The target is an FeS-binding protein from Cytophagales.

Target sequence: MENKNLRIRINLDRSFHADDLKLRYTLVDTIEDRGIGEVWEEGMGDGYLELNVELDYSEEKVQEINSILASLGLKESTELFLEELE

Starting nanobody, numbered sequentially like the target: QVQLVETGGGLVQAGGSLRLSCAASGNIFSFYRLGWYRQAPGKQRELVAAIYGGDITTYADSVQGRFTISRDNAKNAVYLQMNSLTPEDTAVYFCNAKDPYFGRSSRAEQYWGQGTQVTVSS

Co-folded model of the target and the binder:
């Protein structure tokens, strides 16, 4: 069992706009629809959006998340952090 | 207040094709998650396909490459093209729309159609 947290940070390189939430909705729904993991926290700051995903880690799941990000044009602006659950 | 009505179900021979349509009353905004689910006798309802804002789609492994979900925002409709059908695709197919959610997603409101029967004979 490889139960971990994947923190996904999307750097927008600009001020937050209300339409940016649609991007996060798409990520949340896709991650959960495909059974990659469960999103338990969503955040934002100045110039970024963030998701925290509890998942049973595998390289395949991370590759699938990268594919989703690429489809959204976000791969180059997104950082992934694999973390132990607290 | 969104009501969904599925059409296009029926009886088809294995190897055949069907196109399901789902018309909505009320606005289905371009950022809604729209989907098709199916339920075979004695089984749990399962996601078949989903389409999100933009071009992103998700398909169940069992239908990948055979089924195509699409949406027409001007007609307030969603479609499921089903090709290369097999008897294992026999089920009641349900149209689903999920209202966008803000923050935590589990309480987003969902709308369901009444379902349309698809029967694939061998």
């Amino acid at each position: 069992m490889e139960n971990k947290n994947l923190r996904i940070r999307i750097n927008l390189d600009r001020s937050f706009h209300a339409d940016d939430l649609k991007l996060r909705y798409t990520l949340v729904d896709t991650i959960e629809d495909r059974g990659i993991g469960e999103v338990w926290e969503e955040g934002m700051g100045d110039g970024y959006l963030e998701l925290n995903v509890e998942l049973d880690y595998s390289e395949e799941k991370v590759q699938e998340i990268n594919s989703i990000l690429a489809s959204l044009g976000l791969k180059e602006s997104t950082e992934l952090f694999l973390e132990e659950l607290e | 207040q969104v009501q969904l009505v599925e059409t296009g179900g029926g009886l088809v021979q294995a190897g055949g094709s069907l196109r399901l349509s789902c018309a909505a009353s009320g606005n289905i905004f371009s950022f809604y998650r729209l989907g098709w689910y199916r339920q075979a006798p004695g089984k749990q309802r399962e996601l078949v396909a989903a389409i999100y804002g933009g071009d992103i789609t998700t398909y169940a492994d069992s239908v990948q490459g055979r089924f195509t979900i699409s949406r027409d925002n001007a007609k307030n409709a969603v479609y499921l093209q089903m090709n290369s059908l097999t008897p294992e695709d026999t089920a009641v197919y349900f149209c689903n729309a999920k209202d966008p959610y803000f923050g935590r997603s589990s309480r987003a409101e969902q709308y369901w159609g009444q379902g349309t029967q698809v029967t694939v004979s061998s």

All structures and binding effects here are predicted by computation, not measured in a laboratory.

## Variant 1

In the binder's CDR3, Pro100 rests against target Tyr25, while Gly103 grazes target Arg24 and Glu42. Is Pro100→Val/Gly103→Ser predicted to hold the target more firmly than the starting design does?

No, less firmly. No reliable pose emerges. Proline and glycine both strongly influence backbone shape, so replacing them may unsettle the loop.

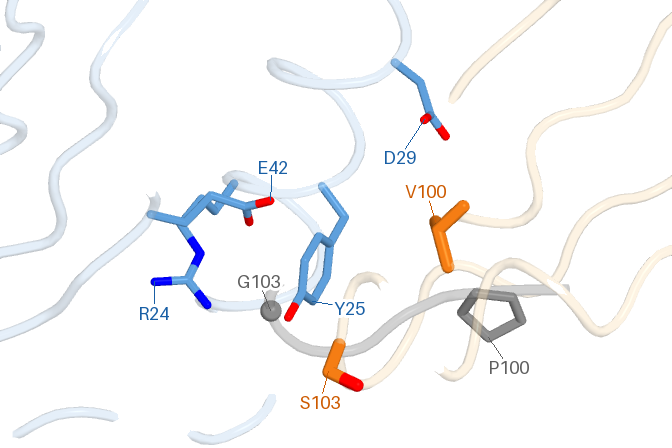
Pro100→Val/Gly103→Ser near target Arg24, Tyr25 and Glu42, with old side chains gray, new ones orange and target residues blue. In every panel, a dashed line is a polar contact in that particular model; the description keeps to bonds found in a majority of the models.

## Variant 2

In CDR2, binder Tyr52 lies on target Thr26, Asp29, Thr30 and Asp33, hydrogen-bonding to the last. Binder Ile56 meets target Ser71 and Leu72, and binder Thr58 hydrogen-bonds to target Arg34. What does Tyr52→Gly/Ile56→Thr/Thr58→Ser do to predicted binding?

It becomes much weaker, with no dependable pose. Every mutation shrinks a contacting side chain, probably stripping away too much surface.

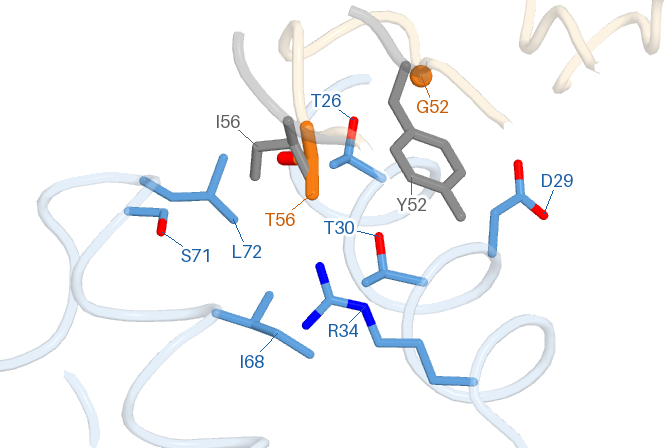
Tyr52→Gly/Ile56→Thr laid onto the earlier pose, near target Thr26, Thr30 and Leu72.

## Variant 3

Binder Tyr101 and Ser106 in CDR3 have no steady partners, and Gly103 only skims the target. Would one expect Tyr101→Ser/Gly103→Ser/Ser106→Arg to bind less well than the starting design?

No, comparable binding is expected, and the start remains the working design. Binder Arg106 forms salt bridges with target Asp29 and Glu32, while the new serines make only glancing contact. Such pairs may earn little because charges must shed water to meet.

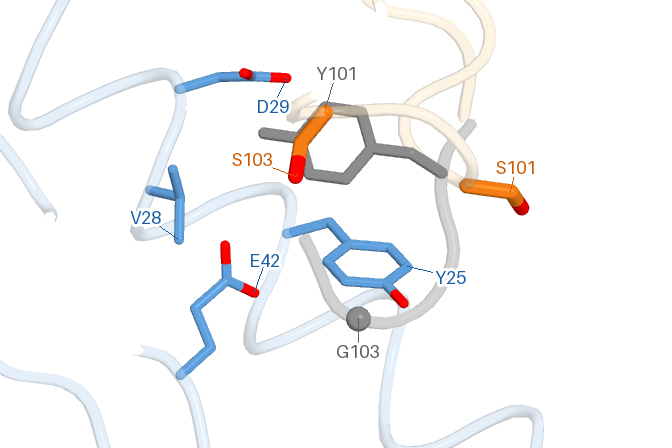
Tyr101→Ser/Gly103→Ser near target Tyr25, Val28 and Glu42, with the old binder laid onto the new pose.

## Variant 4

Binder Arg104 leans on target Trp40 and hydrogen-bonds to its backbone. Pro100 touches target Tyr25, and binder Tyr101 has no regular contact. Does Pro100→Val/Tyr101→Ser/Arg104→Phe make the modelled binder less effective?

Yes, less effective, and its placement is uncertain. Phenylalanine cannot supply arginine's side-chain hydrogen bond, though the proline replacement could also contribute.

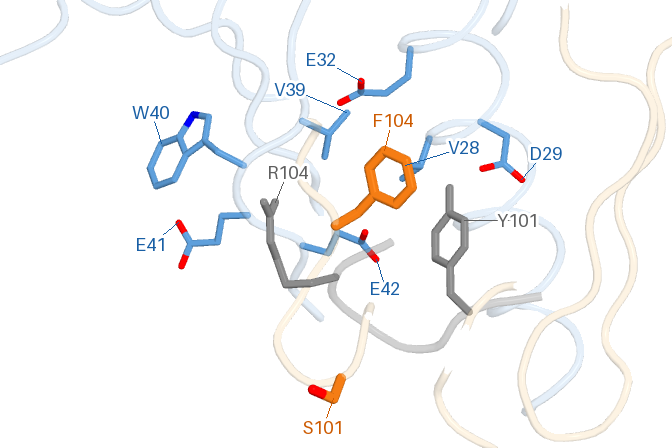
Tyr101→Ser/Arg104→Phe near target Val28, Trp40 and Glu42.

## Variant 5

Binder Tyr52 spans the target helix from Thr26 to Asp33, whereas binder Tyr101 and Gly103 touch little or nothing. Is Tyr52→Asn/Tyr101→Val/Gly103→Ser predicted to grip more firmly than the working design?

No, far less firmly, and no convincing pose is found. Asparagine can hydrogen-bond but lacks tyrosine's reach and broad ring, making position 52 a plausible culprit, though it is not isolated.

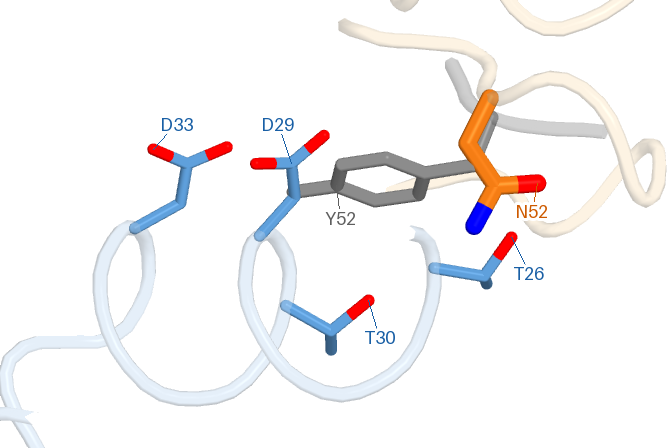
Tyr52→Asn beside target Thr26, Asp29, Thr30 and Asp33.

## Variant 6

Binder Thr57 in CDR2 makes a backbone hydrogen bond with target Arg34, and binder Gly103 brushes target Arg24 and Glu42. How does Thr57→Asn/Gly103→Tyr affect computed binding?

It weakens greatly, leaving no trustworthy pose. Asparagine could keep a backbone bond, so the old contacts give no clear explanation. A bulky ring replacing glycine may crowd CDR3.

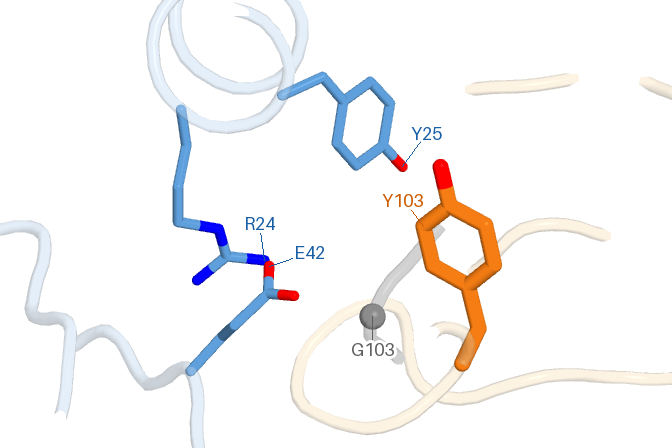
Gly103→Tyr near target Arg24, Tyr25 and Glu42.

## Variant 7

Binder Phe29 in CDR1 has no lasting target contact, Pro100 sits on target Tyr25, and binder Gly103 is at the fringe. Would one anticipate poorer binding from Phe29→Ser/Pro100→Val/Gly103→Ser?

No, much better binding is anticipated, and this becomes the working design. The pose shifts, and binder Val100 nestles against target Leu21, Lys22 and Tyr25. Binder Tyr32 now meets target Lys22 and Tyr25, and binder Ser30 gains a backbone hydrogen bond with that lysine. Neither new serine holds a contact.

Only Phe29→Ser separates this from variant 1, so it makes the difference in this combination, perhaps by letting CDR1 rearrange.

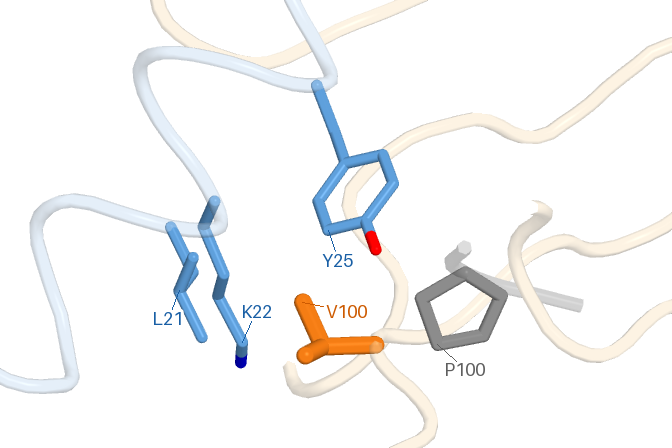
Pro100→Val against target Leu21, Lys22 and Tyr25.

## Variant 8

Binder Thr58 now touches target Asp33 and Arg34, hydrogen-bonding to the arginine, while binder Phe102 in CDR3 has no stable partner. Does Thr58→Pro/Phe102→Lys reduce predicted effectiveness?

Yes, sharply, and the binder finds no settled pose. Proline lacks both threonine's hydroxyl and a backbone NH, so it may distort the strand facing target Arg34. The lysine's share is unknown.

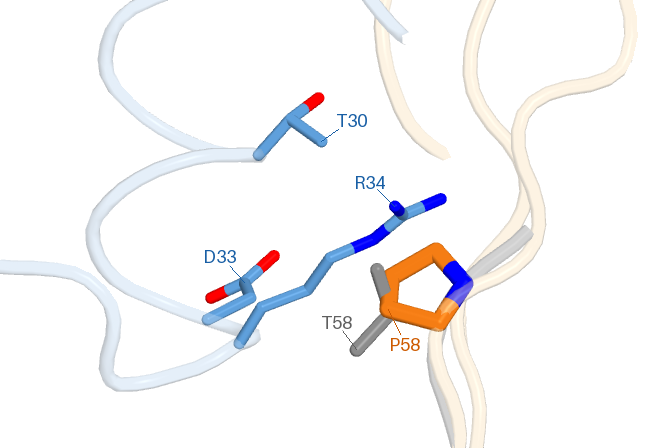
Thr58→Pro laid onto the earlier pose, near target Asp33 and Arg34.

## Variant 9

Binder Tyr52 covers target Thr26, Asp29 and Thr30 and hydrogen-bonds to Asp33. Binder Gly54, also in CDR2, just reaches target Ser71. Does Tyr52→Arg/Gly54→Met give a firmer predicted hold than the working design?

No, a far looser one, without a credible pose. Arginine might seem suited to the nearby aspartates, but its flexible chain probably substitutes poorly for a flat ring. Methionine may also contribute.

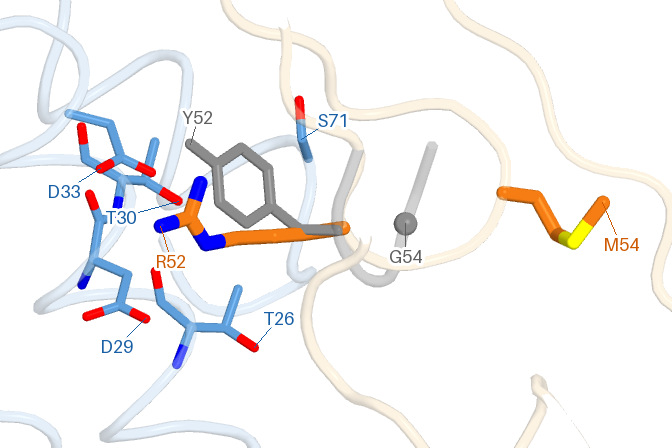
Tyr52→Arg/Gly54→Met laid onto the earlier pose, near target Asp29, Asp33 and Ser71.

## Variant 10

Binder Tyr32 in CDR1 lies along target Lys22, Tyr25, Thr26 and Asp29, hydrogen-bonding to the aspartate. Binder Ser30 and Ser106 have backbone hydrogen bonds with target Lys22 and Tyr25, respectively. What follows for modelled binding from Ser30→Ala/Tyr32→Phe/Ser106→His?

It becomes weaker. Both backbone bonds survive, and binder His106 adds contact with target Leu21. Binder Phe32, however, loses target Thr26 and the hydrogen bond to Asp29, suggesting that the missing hydroxyl matters.

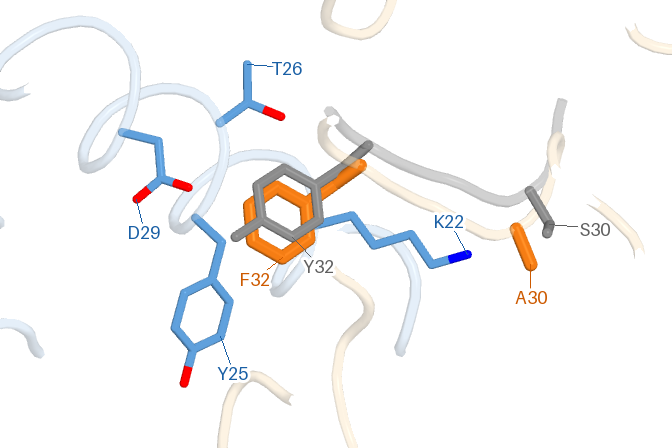
Ser30→Ala/Tyr32→Phe near target Lys22, Tyr25, Thr26 and Asp29.

## Variant 11

Binder Ser30 has its backbone bond with target Lys22, while binder Tyr101 lacks a consistent partner. Should Ser30→Asp/Tyr101→Ser be expected to bind less well than the working design?

No, better binding is expected, and both mutations carry forward. Binder Asp30 keeps the bond. Binder Ser101 and Arg107 gain backbone hydrogen bonds with target Tyr25, and that arginine forms a salt bridge with target Glu42. Removing the ring may let CDR3 settle closer, and aspartate may suit the nearby lysine's charge, but their effects cannot be separated.

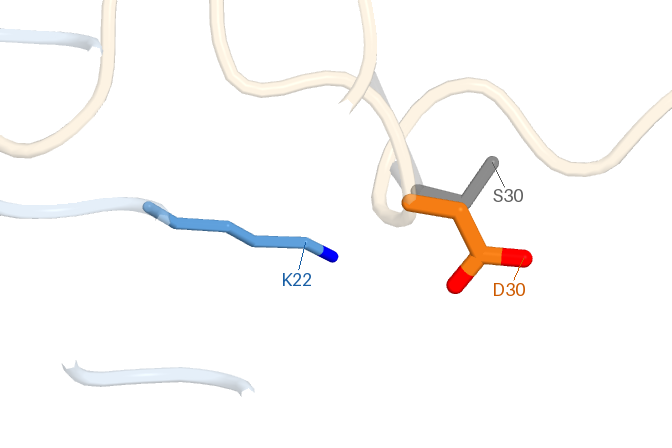
Ser30→Asp beside target Lys22.

## Variant 12

Binder Gly53 and Gly54 in CDR2 skim target Leu72 and Ser71, respectively, and binder Ser106 now has no steady contact. Is Gly53→Ile/Gly54→Leu/Ser106→Arg predicted to make the binder less effective?

No, more effective, making this the working design. Binder Ile53 fits against target Lys22, Leu23, Thr26 and Leu72, with binder Leu54 also on that last leucine. Covering this largely nonpolar patch between helices plausibly helps. Binder Arg106 makes a backbone hydrogen bond with target Tyr25, but sits near the like charge of Arg24.

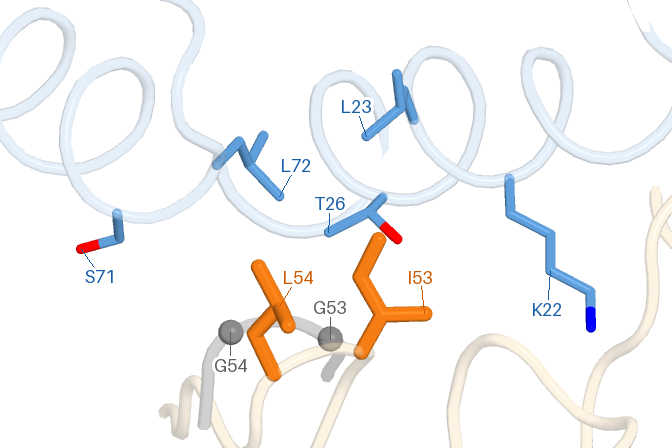
Gly53→Ile/Gly54→Leu near target Lys22, Leu23, Thr26 and Leu72.

## Variant 13

Binder Tyr32 and Thr58 both pack against the target, hydrogen-bonding to its Asp29 and Arg34, respectively. Binder Ala108 in CDR3 touches target Tyr25. Does Tyr32→Leu/Thr58→Tyr/Ala108→Phe tighten the predicted hold?

No, it loosens greatly. Binder Leu32 retains only target Tyr25, and binder Asp30 loses its bond with target Lys22. Binder Tyr58 still packs but forms no hydrogen bond, while Phe108 stays on target Tyr25. The lost ring and hydroxyl at position 32 are a likely cause.

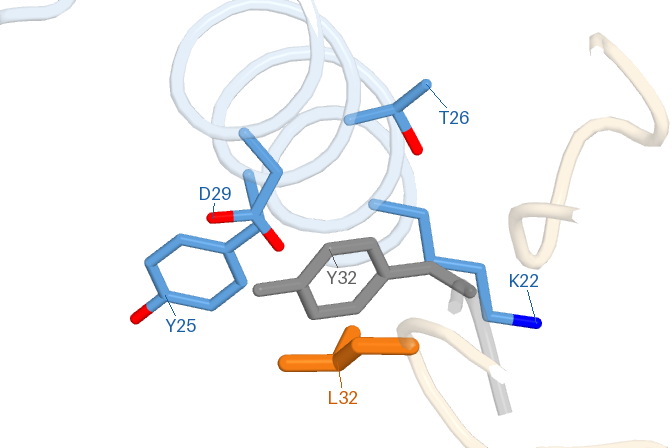
Tyr32→Leu near target Lys22, Tyr25, Thr26 and Asp29.

## Variant 14

Binder Tyr52 lies across the target helix and bonds to its Asp33, while binder Ile56 rests on target Ser71 and Leu72. What is the predicted consequence of Tyr52→His/Ile56→Phe?

Binding becomes much weaker. Binder His52 keeps only target Thr26. Binder Phe56 extends to target Thr26, Thr30 and Ile68, but binder Ile53 loses target Thr26 and Leu72. Histidine seems too short to replace tyrosine, and phenylalanine may displace its neighbours.

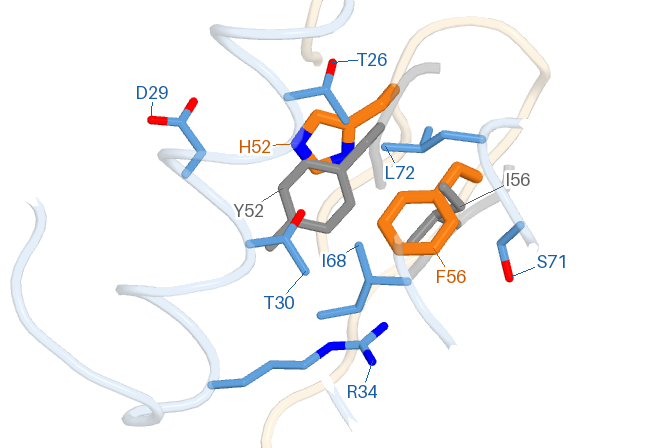
Tyr52→His/Ile56→Phe near target Thr26, Thr30, Ile68 and Leu72.

## Variant 15

Binder Ile53 occupies the patch around target Leu23 and Leu72, and binder Thr58 packs and bonds at target Arg34. Would one expect Ile53→Arg/Thr58→Ser to bind less well than the working design?

Yes, far weaker binding is expected. The pose moves, leaving binder Arg53 and Ser58 only grazing target Tyr25 and Lys22, respectively. A positive charge probably suits a greasy patch beside a lysine poorly, though serine's smaller surface may matter too.

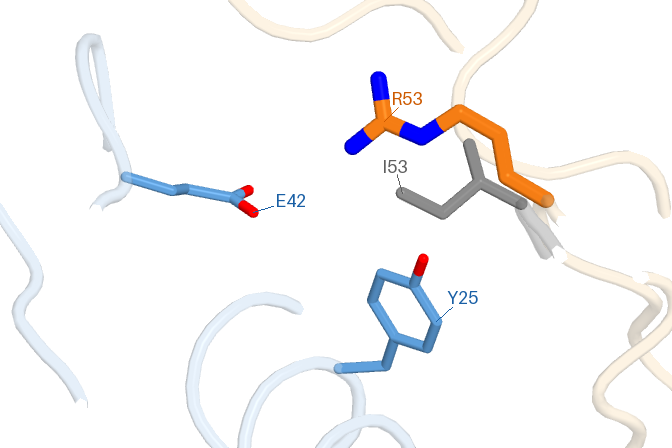
Ile53→Arg near target Tyr25 and Glu42, with the old binder laid onto the new pose.

## Variant 16

Binder Thr58 touches target Asp33 and hydrogen-bonds to Arg34, while binder Phe102 brushes target Leu21. Does Thr58→Tyr/Phe102→Tyr lower computed effectiveness?

No, it is about equally effective, and the working design stays. Binder Tyr58 keeps the packing without the hydrogen bond, and Tyr102 settles on target Leu21. That bond thus appears dispensable, pointing to positions 32 or 108 for the loss in variant 13.

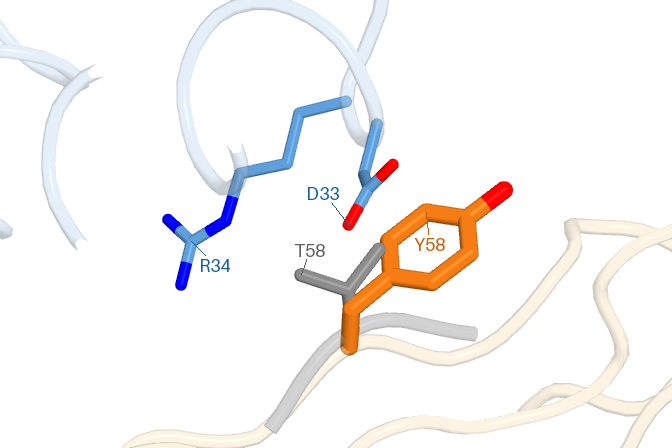
Thr58→Tyr beside target Asp33 and Arg34.

## Variant 17

Binder Arg33 in CDR1 forms salt bridges with target Asp29 and Asp33. Binder Ile53 covers the nonpolar patch, with Leu54 on target Leu72. Is Arg33→Ser/Ile53→Leu/Leu54→Gly predicted to bind more firmly than the working design?

No, about as firmly, so it is not kept. Binder Ser33 has no steady partner, Leu53 keeps target Lys22 and Leu23, and binder Gly54 hardly reaches the target. Binder Ile56 gains target Ile68. The contacts do not fully explain this tolerance, but the salt bridges and Leu54 appear nonessential.

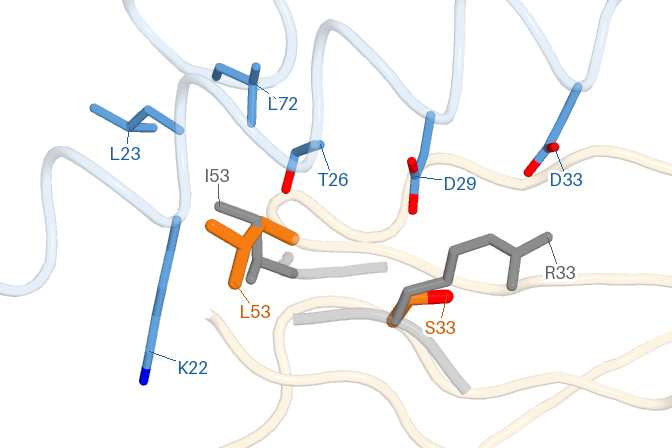
Arg33→Ser/Ile53→Leu near target Lys22, Leu23, Asp29 and Asp33.

## The overall design

The best design is variant 12, predicted to bind far better than the start, with a confidently modelled interface. It carries Phe29→Ser/Ser30→Asp/Gly53→Ile/Gly54→Leu/Pro100→Val/Tyr101→Ser/Gly103→Ser/Ser106→Arg.

Final sequence: QVQLVETGGGLVQAGGSLRLSCAASGNISDFYRLGWYRQAPGKQRELVAAIYILDITTYADSVQGRFTISRDNAKNAVYLQMNSLTPEDTAVYFCNAKDVSFSRSRRAEQYWGQGTQVTVSS

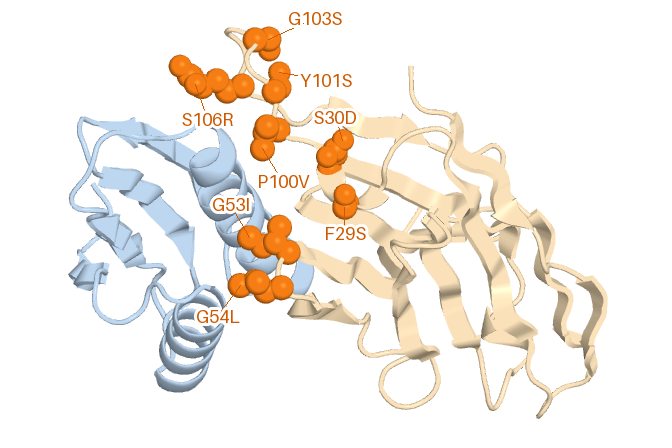
The final complex, with the target pale blue, the binder pale orange and side chains that differ from the start as orange spheres.

## What this target wants

The predictions favor a binder that covers the target's helical surface from Leu21 to Arg34 and reaches across to Ser71 and Leu72. Tyrosines at binder positions 32 and 52 appear central, each combining a broad ring with a hydrogen bond, to target Asp29 and Asp33 respectively. Every variant replacing either fares worse, though always alongside other mutations.

They also favor aliphatic side chains at binder positions 53 and 56, near target Leu23 and Leu72, and valine at 100 against target Tyr25 when paired with serine at 29. Backbone hydrogen bonds to target Lys22, Tyr25 and Arg34 complete the modelled interface. Binder position 58 accepts threonine or tyrosine, and salt bridges at 33 or 106 seem to add little.

The changes to avoid, on these predictions, are loss of either key tyrosine, positive charge at binder position 53, proline at 58 and possibly a bulky ring at 56 or 103.